Designing a minibinder against an ester cyclase

The target is an ester cyclase from the Terrabacteria group.

Target sequence: MSTEENKDLVQRYIATWNSGDLEGMAEFWSPDMVHHTRMGSHGFESVLTIVSDFMRAFPDLRFTIEDILADGDRVATRMTATGTHTGSYMGKEATGNKVSCSVFGVARVQDGKLVEHWGVTDELHLMEQVGLVPEEYLAAMA

Starting binder sequence: SREREVEEAMARLNPGLADDPFLAPVYLMVDPKALFRMAGGQDPEDLEEFKRLFEEAKRLYEEAKRERERERRRR

Every structure and binding outcome described here is a computational prediction, and none has been measured in the lab.

1. What does Gln42Thr do in a binder loop? Prediction: the candidate ranks about level with its parent, the best design so far. Gln42 only grazes the target's Glu45, Ser46 and Thr49, and the shorter threonine makes no lasting contact. There seems to be little to lose here, and the starting design remains the parent.

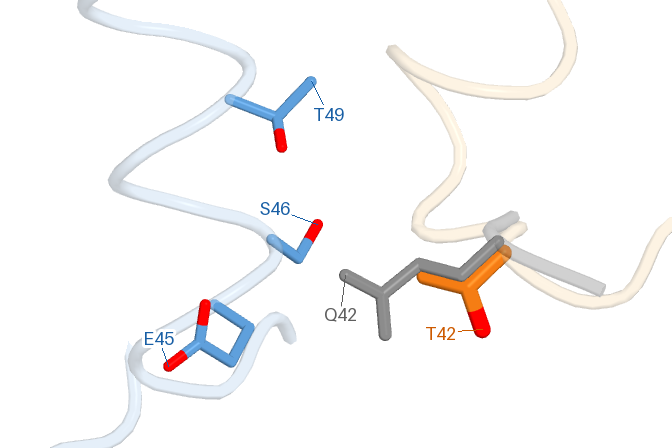
Gln42Thr beside target Glu45, Ser46 and Thr49, with the old side chain in gray, the new one in orange and target residues in blue. Each close-up shows one of several predicted models, with close polar atoms joined by dashes; the text goes by what most predictions agree on, which may be fewer bonds.

2. How does the binder respond to Leu17Phe/Phe22Pro? Prediction: it is expected to be a weaker binder, and neither swap is kept. In the parent, Leu17 in helix 2 rests against target Met39, and Phe22 in helix 3 against target Tyr137. The candidate has no reliable bound model. Phenylalanine may crowd the first site, or proline may disturb the helix while removing an aromatic contact, but the two effects cannot be separated.

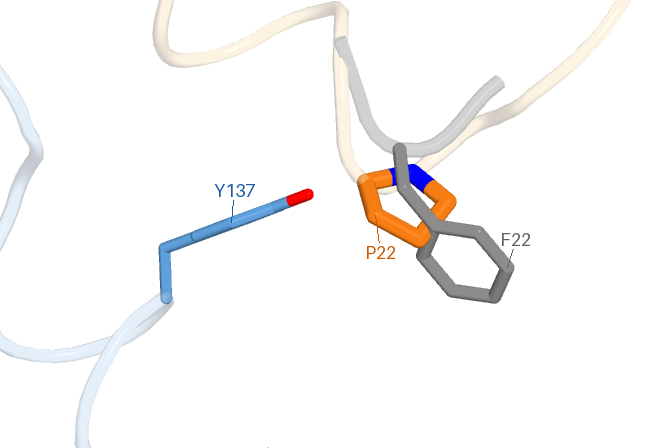
Phe22Pro near target Tyr137, with the candidate laid onto the parent's pose.

3. What about two loop swaps, Asn14Ala/Val30Gln? Prediction: the pair underperforms badly in silico and is dropped. Binder Asn14 touches target Met39 and hydrogen bonds to its backbone, while Val30 lies against target Met90. Alanine cannot make that side-chain bond, and glutamine brings a polar group to a greasy contact. Either could matter, though the candidate's placement is too uncertain to tell.

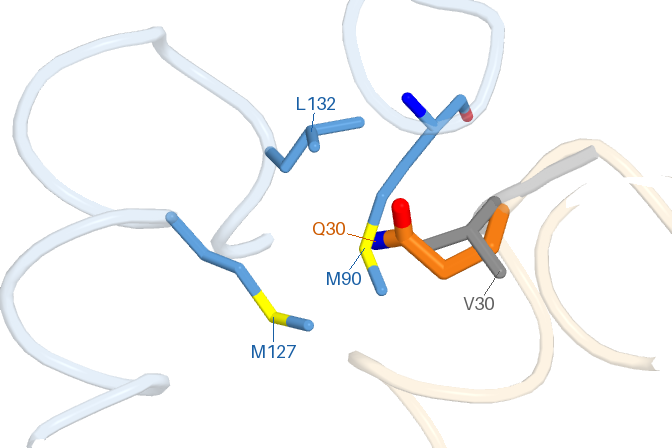
Val30Gln overlaid on the parent's pose, with target Met90, Met127 and Leu132.

4. Where does Phe22Leu/Tyr61Asn leave the design? Prediction: it ranks far worse, so the parent stays. The swaps remove two binder rings, one that meets target Tyr137 and one, in helix 5, whose hydroxyl hydrogen bonds to target Glu136. Asparagine may be too short to reach the glutamate, but no dependable complex emerges, and neither swap is tested alone.

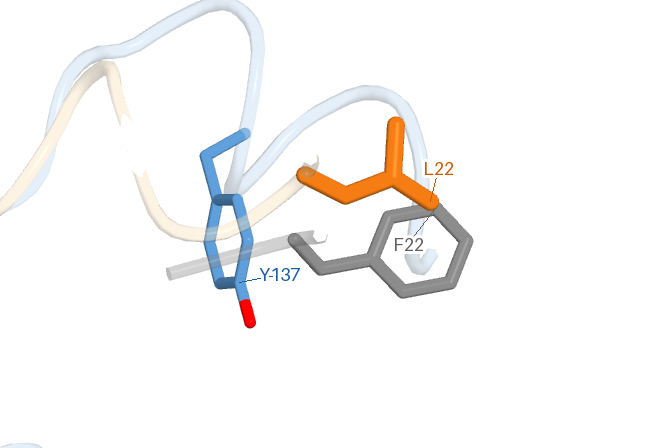
Phe22Leu beside target Tyr137, superimposed on the parent's pose.

5. What comes of Gly16Lys/Pro25Ala? Prediction: computed affinity is lower, and both swaps are discarded. Binder Gly16, in helix 2, hydrogen bonds through its backbone to target Arg38, while Pro25, in helix 3, brushes target Pro134 and Tyr137. The new contacts are uncertain. A positive lysine near the arginine could be unfavorable, although losing the proline might also contribute.

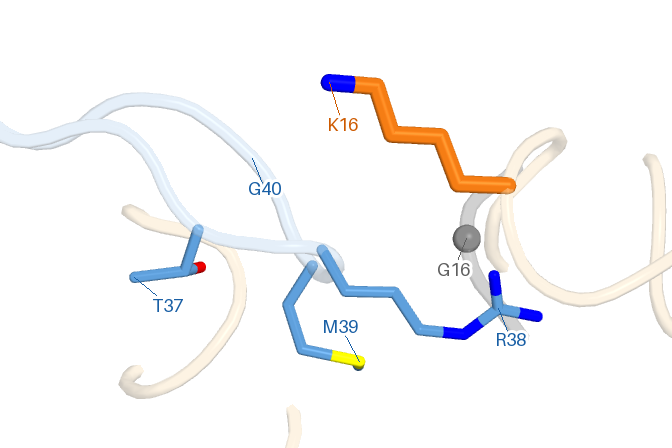
Gly16Lys with target Thr37, Arg38, Met39 and Gly40.

6. How does the single swap Pro25Met fare? Prediction: this candidate is expected to bind much more weakly and is not kept. The binder's proline makes only glancing contact with target Pro134 and Tyr137, yet with methionine there is no convincing bound arrangement. Those light contacts do not explain so large a loss.

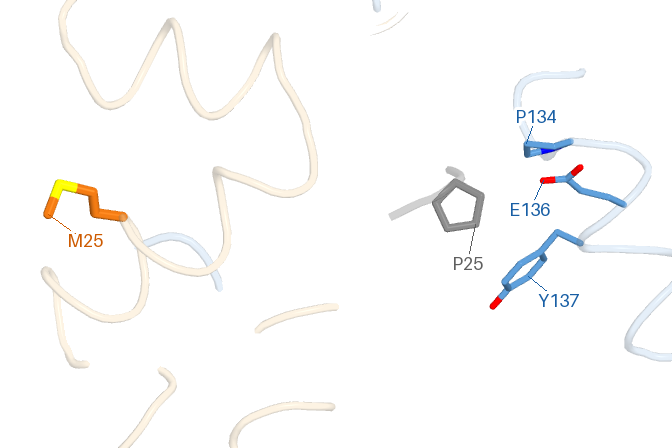
Pro25Met laid onto the parent's pose, near target Pro134, Glu136 and Tyr137.

7. And a branched side chain at the same position, Pro25Ile? Prediction: it also ranks far below the parent, which is retained. Again, proline's faint contact with target Pro134 and Tyr137 gives way to a complex that cannot be modelled with confidence. In this particular parent, the rigid proline may help set the shape of helix 3.

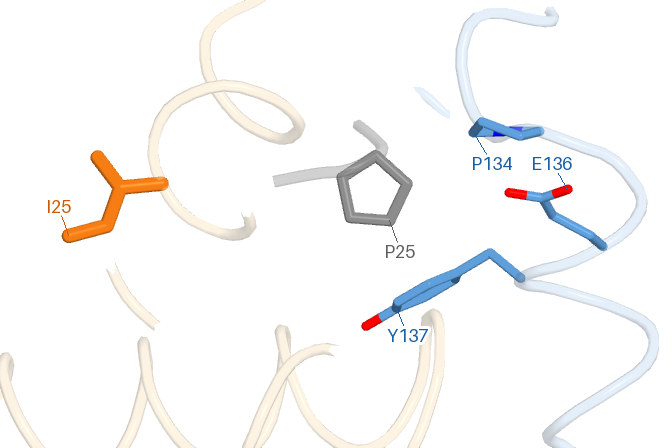
Pro25Ile laid onto the parent's pose, near target Pro134, Glu136 and Tyr137.

8. What is the effect of Gly16Tyr/Arg37Lys? Prediction: modelled affinity is about the same, and the parent stands. Binder Tyr16 keeps the backbone bond to target Arg38 and adds packing against Arg38 and Met39. In helix 4, Lys37 preserves arginine's contact with target Thr49 and salt bridge to Asp53, without its close approach to the positive target Arg56. However, binder Tyr27 loses its hold on target Arg38 and Met127, so gains and losses may cancel.

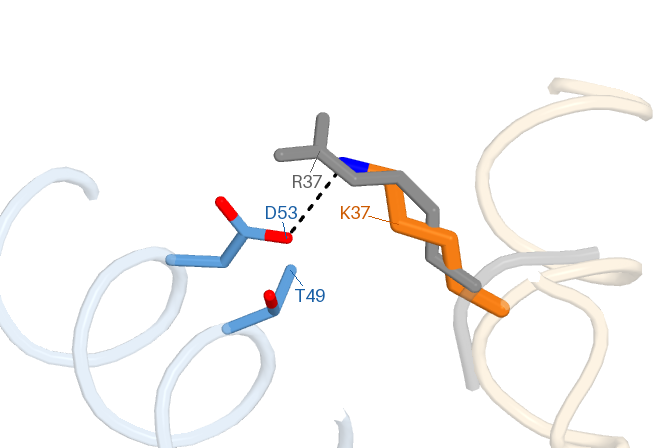
Arg37Lys with target Thr49 and Asp53.

9. What happens with Tyr27Phe/Leu35Lys? Prediction: the candidate underperforms by a wide margin in silico and is set aside. Binder Tyr27, in helix 3, hydrogen bonds to target Arg38 and Glu123 and lies against Met127. Leu35, in helix 4, touches target Met39. With no trustworthy model of the new complex, both the missing hydroxyl and the charge introduced beside methionine are plausible causes.

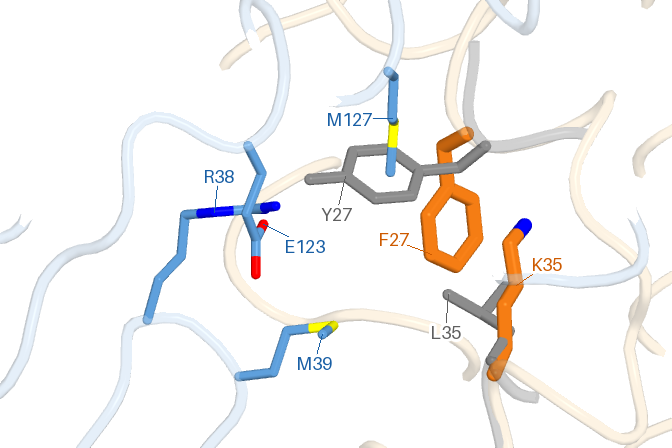
Tyr27Phe/Leu35Lys overlaid on the parent's pose, with target Arg38, Met39, Glu123 and Met127.

10. How do Arg37His/Gln42Thr behave together? Prediction: the candidate outperforms the parent in silico and takes its place. Binder His37 still touches target Thr49, trades the Asp53 salt bridge for a hydrogen bond, and removes the like-charge pairing with target Arg56. Thr42 now settles against target Glu45 and Ser46, and binder Tyr27 gains contact with target Met39. Since Gln42Thr alone changed little, the gain appears to need the compact, mostly neutral histidine, by itself or together with threonine.

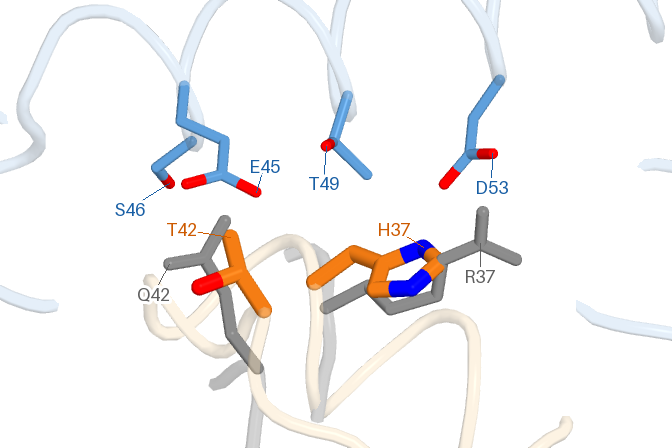
Arg37His/Gln42Thr with target Glu45, Ser46, Thr49 and Asp53.

11. Does Asn14Asp make a difference? Prediction: computed affinity falls sharply, so Asn14 stays. Aspartate is almost the same size as the binder's asparagine, but it is charged and lacks the amide's hydrogen bond donor. Its position against the target is unresolved. A reasonable inference is that the contact with target Met39 and its backbone calls for a neutral amide.

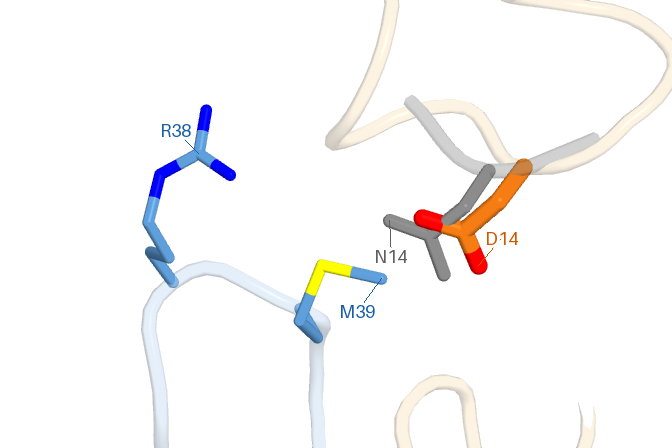
Asn14Asp beside target Arg38 and Met39.

12. What does Phe22Leu/Met29Lys do to helix 3? Prediction: this is expected to be a stronger binder, and it becomes the parent. Leu22 gives up phenylalanine's packing and backbone hydrogen bond with target Tyr137, only skimming that residue and Met141. Lys29 keeps methionine's contact with target Pro134 and adds a salt bridge to Glu136, which binder Pro25 now also touches. The charge pair may help, though it is not isolated. Leucine's acceptance here also casts suspicion on Tyr61Asn in candidate 4.

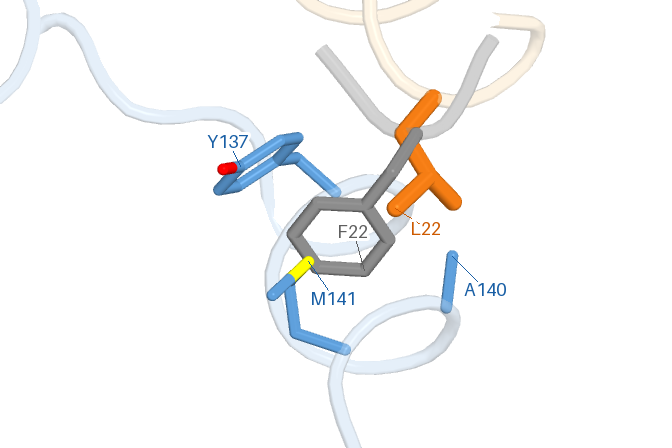
Phe22Leu with target Tyr137, Ala140 and Met141.

13. How does Asp31Asn play out in the loop after helix 3? Prediction: it ranks far worse and is not carried forward. Binder Asp31 sits against target Met90, and their backbones share a hydrogen bond. Asparagine could in principle do both, yet it yields no reliable complex. The contacts leave this unexplained, though the carboxylate may help shape the binder's own loop.

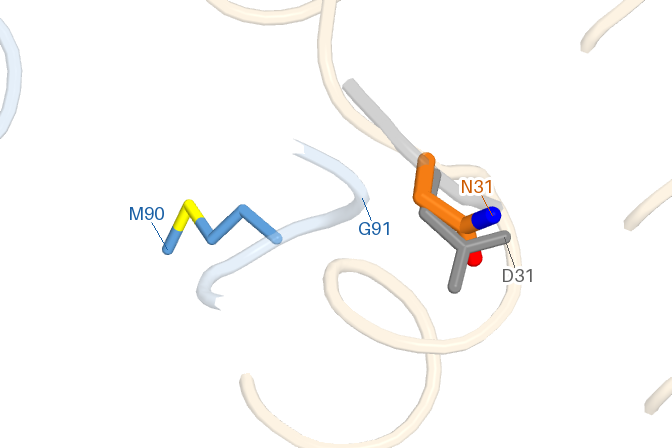
Asp31Asn beside target Met90 and Gly91.

14. What follows from adding two rings with Leu17Tyr/Asp31Phe? Prediction: much weaker binding is expected, and the parent is unchanged. Binder Leu17 and Asp31 meet target Met39 and Met90 respectively, but their replacements cannot be placed with any certainty. Each position has already featured in a losing candidate, so extra bulk at 17 and loss of aspartate at 31 are both suspects.

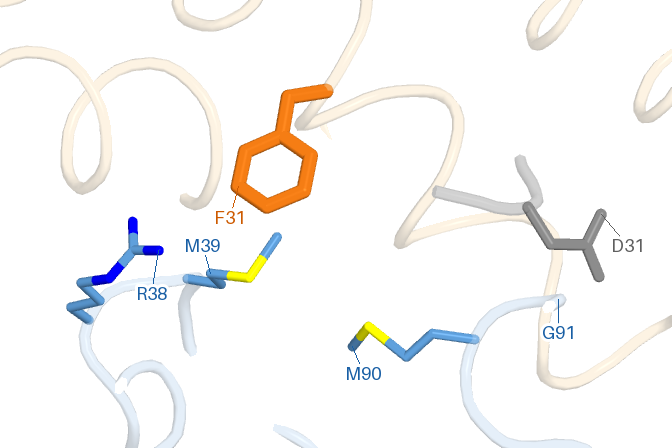
Asp31Phe superimposed on the parent's pose, with target Arg38, Met39, Met90 and Gly91.

15. What if the smallest residue becomes the largest, with Gly16Trp? Prediction: modelled affinity is higher, and the swap joins the parent. Glycine's backbone bond to target Arg38 disappears, and tryptophan instead lies against Arg38 and Met39. Binder Tyr27 lets go of that arginine, and Asp31 loses its packing against target Met90. The broad indole surface apparently more than repays these losses. Tyrosine reached the same target residues in candidate 8 without a net gain, but with another swap and a different parent.

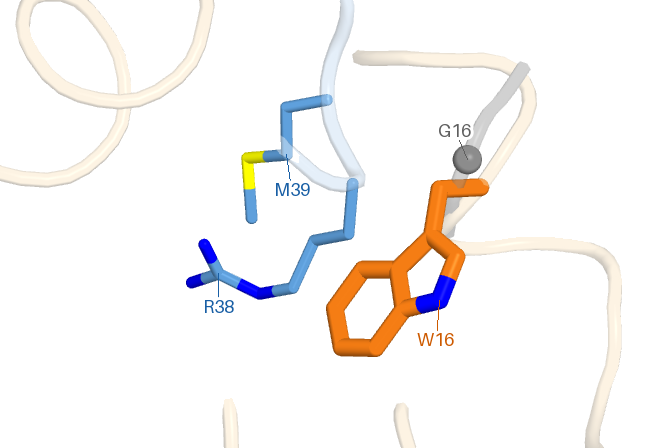
Gly16Trp with target Arg38 and Met39.

16. Where does Tyr27Lys rank? Prediction: far below the parent, which keeps its tyrosine. At this stage, binder Tyr27 hydrogen bonds to target Glu123 and leans on Met127. Lysine could conceivably pair with the glutamate, but no credible bound structure results. The site probably suits a rigid ring with a polar tip better than a flexible, charged chain.

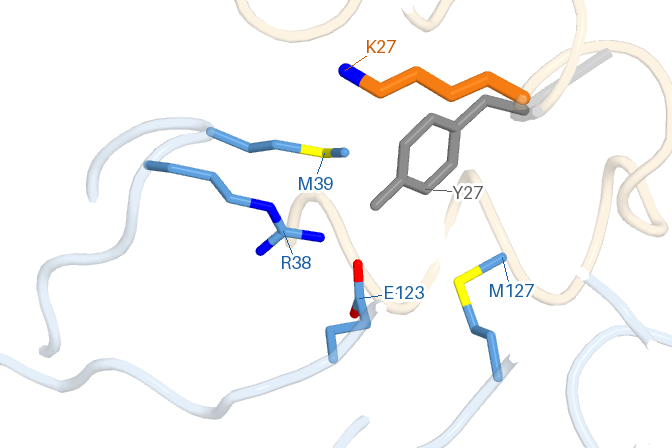
Tyr27Lys laid onto the parent's pose, with target Arg38, Met39, Glu123 and Met127.

17. How does Pro25Ile fare on the current parent? Prediction: it is expected to bind better and is adopted. Where proline only brushes target Pro134 and Glu136, isoleucine nestles against both and against Tyr137. Binder Leu22, Val26 and Asp31 also gain packing with target Met141, Leu124 and Met90, respectively. The same swap ranked far worse in candidate 7, so its effect depends on the surrounding sequence. Nearby Leu22 and Lys29 may help accommodate it, but the enabling change is not isolated.

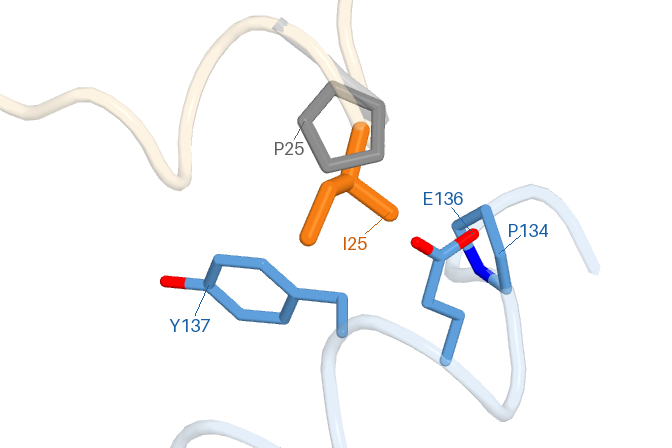
Pro25Ile with target Pro134, Glu136 and Tyr137.

18. What do the loop swaps Asn14Ser/Gly40Glu bring? Prediction: the candidate underperforms heavily in silico, and neither swap is kept. Its binding geometry is uncertain. Serine may be too short to reproduce Asn14's bond to the backbone of target Met39. Binder Gly40 lightly touches target His42 and Ser46, and glutamate there could crowd the surface or restrict the loop.

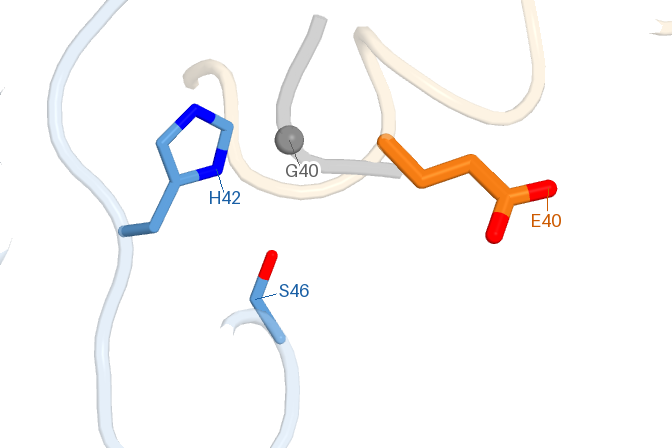
Gly40Glu near target His42 and Ser46.

The best design overall is candidate 17, which carries Gly16Trp/Phe22Leu/Pro25Ile/Met29Lys/Arg37His/Gln42Thr. It is predicted to bind far better than the starting design, and its interface is modelled with confidence.

Final binder sequence: SREREVEEAMARLNPWLADDPLLAIVYLKVDPKALFHMAGGTDPEDLEEFKRLFEEAKRLYEEAKRERERERRRR

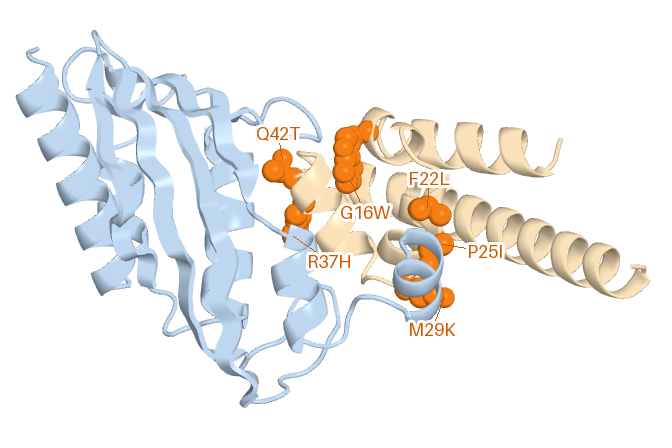
The whole final complex, with the target in pale blue, the binder in pale orange and side chains that differ from the start as orange spheres.

The predictions favor a binder that surrounds two methionines in the target's loops with mostly nonpolar side chains. Binder Trp16, Leu17, Leu35 and Met38 gather around target Met39, with the tryptophan also covering target Arg38 and Asn14 supplying a neutral amide for the backbone bond. Binder Val30, Asp31, Ala34 and Met38 meet target Met90, and aspartate is strongly preferred over asparagine at 31.

Along binder helix 3, the models favor tyrosine at 27, facing target Glu123 and Met127, and aliphatic side chains at 22, 25 and 26 around target Tyr137. Binder Tyr61 and Lys65 give target Glu136 a hydrogen bond and a salt bridge. Lys29 touches target Pro134, although its own salt bridge is absent from the final model. Against the target helix bearing Glu45, Ser46, Thr49 and Asp53, the favored pairing is a compact, polar His37 and Thr42.

The predictions argue against introducing charge at binder positions 14 and 27, or replacing Asp31. Evidence from paired swaps also warns, less firmly, against rings at 17, proline at 22, polar residues at 30 and 35, and shortening Tyr61. Position 25 is best judged in context, since isoleucine is favored there only after other parts of the binder have changed.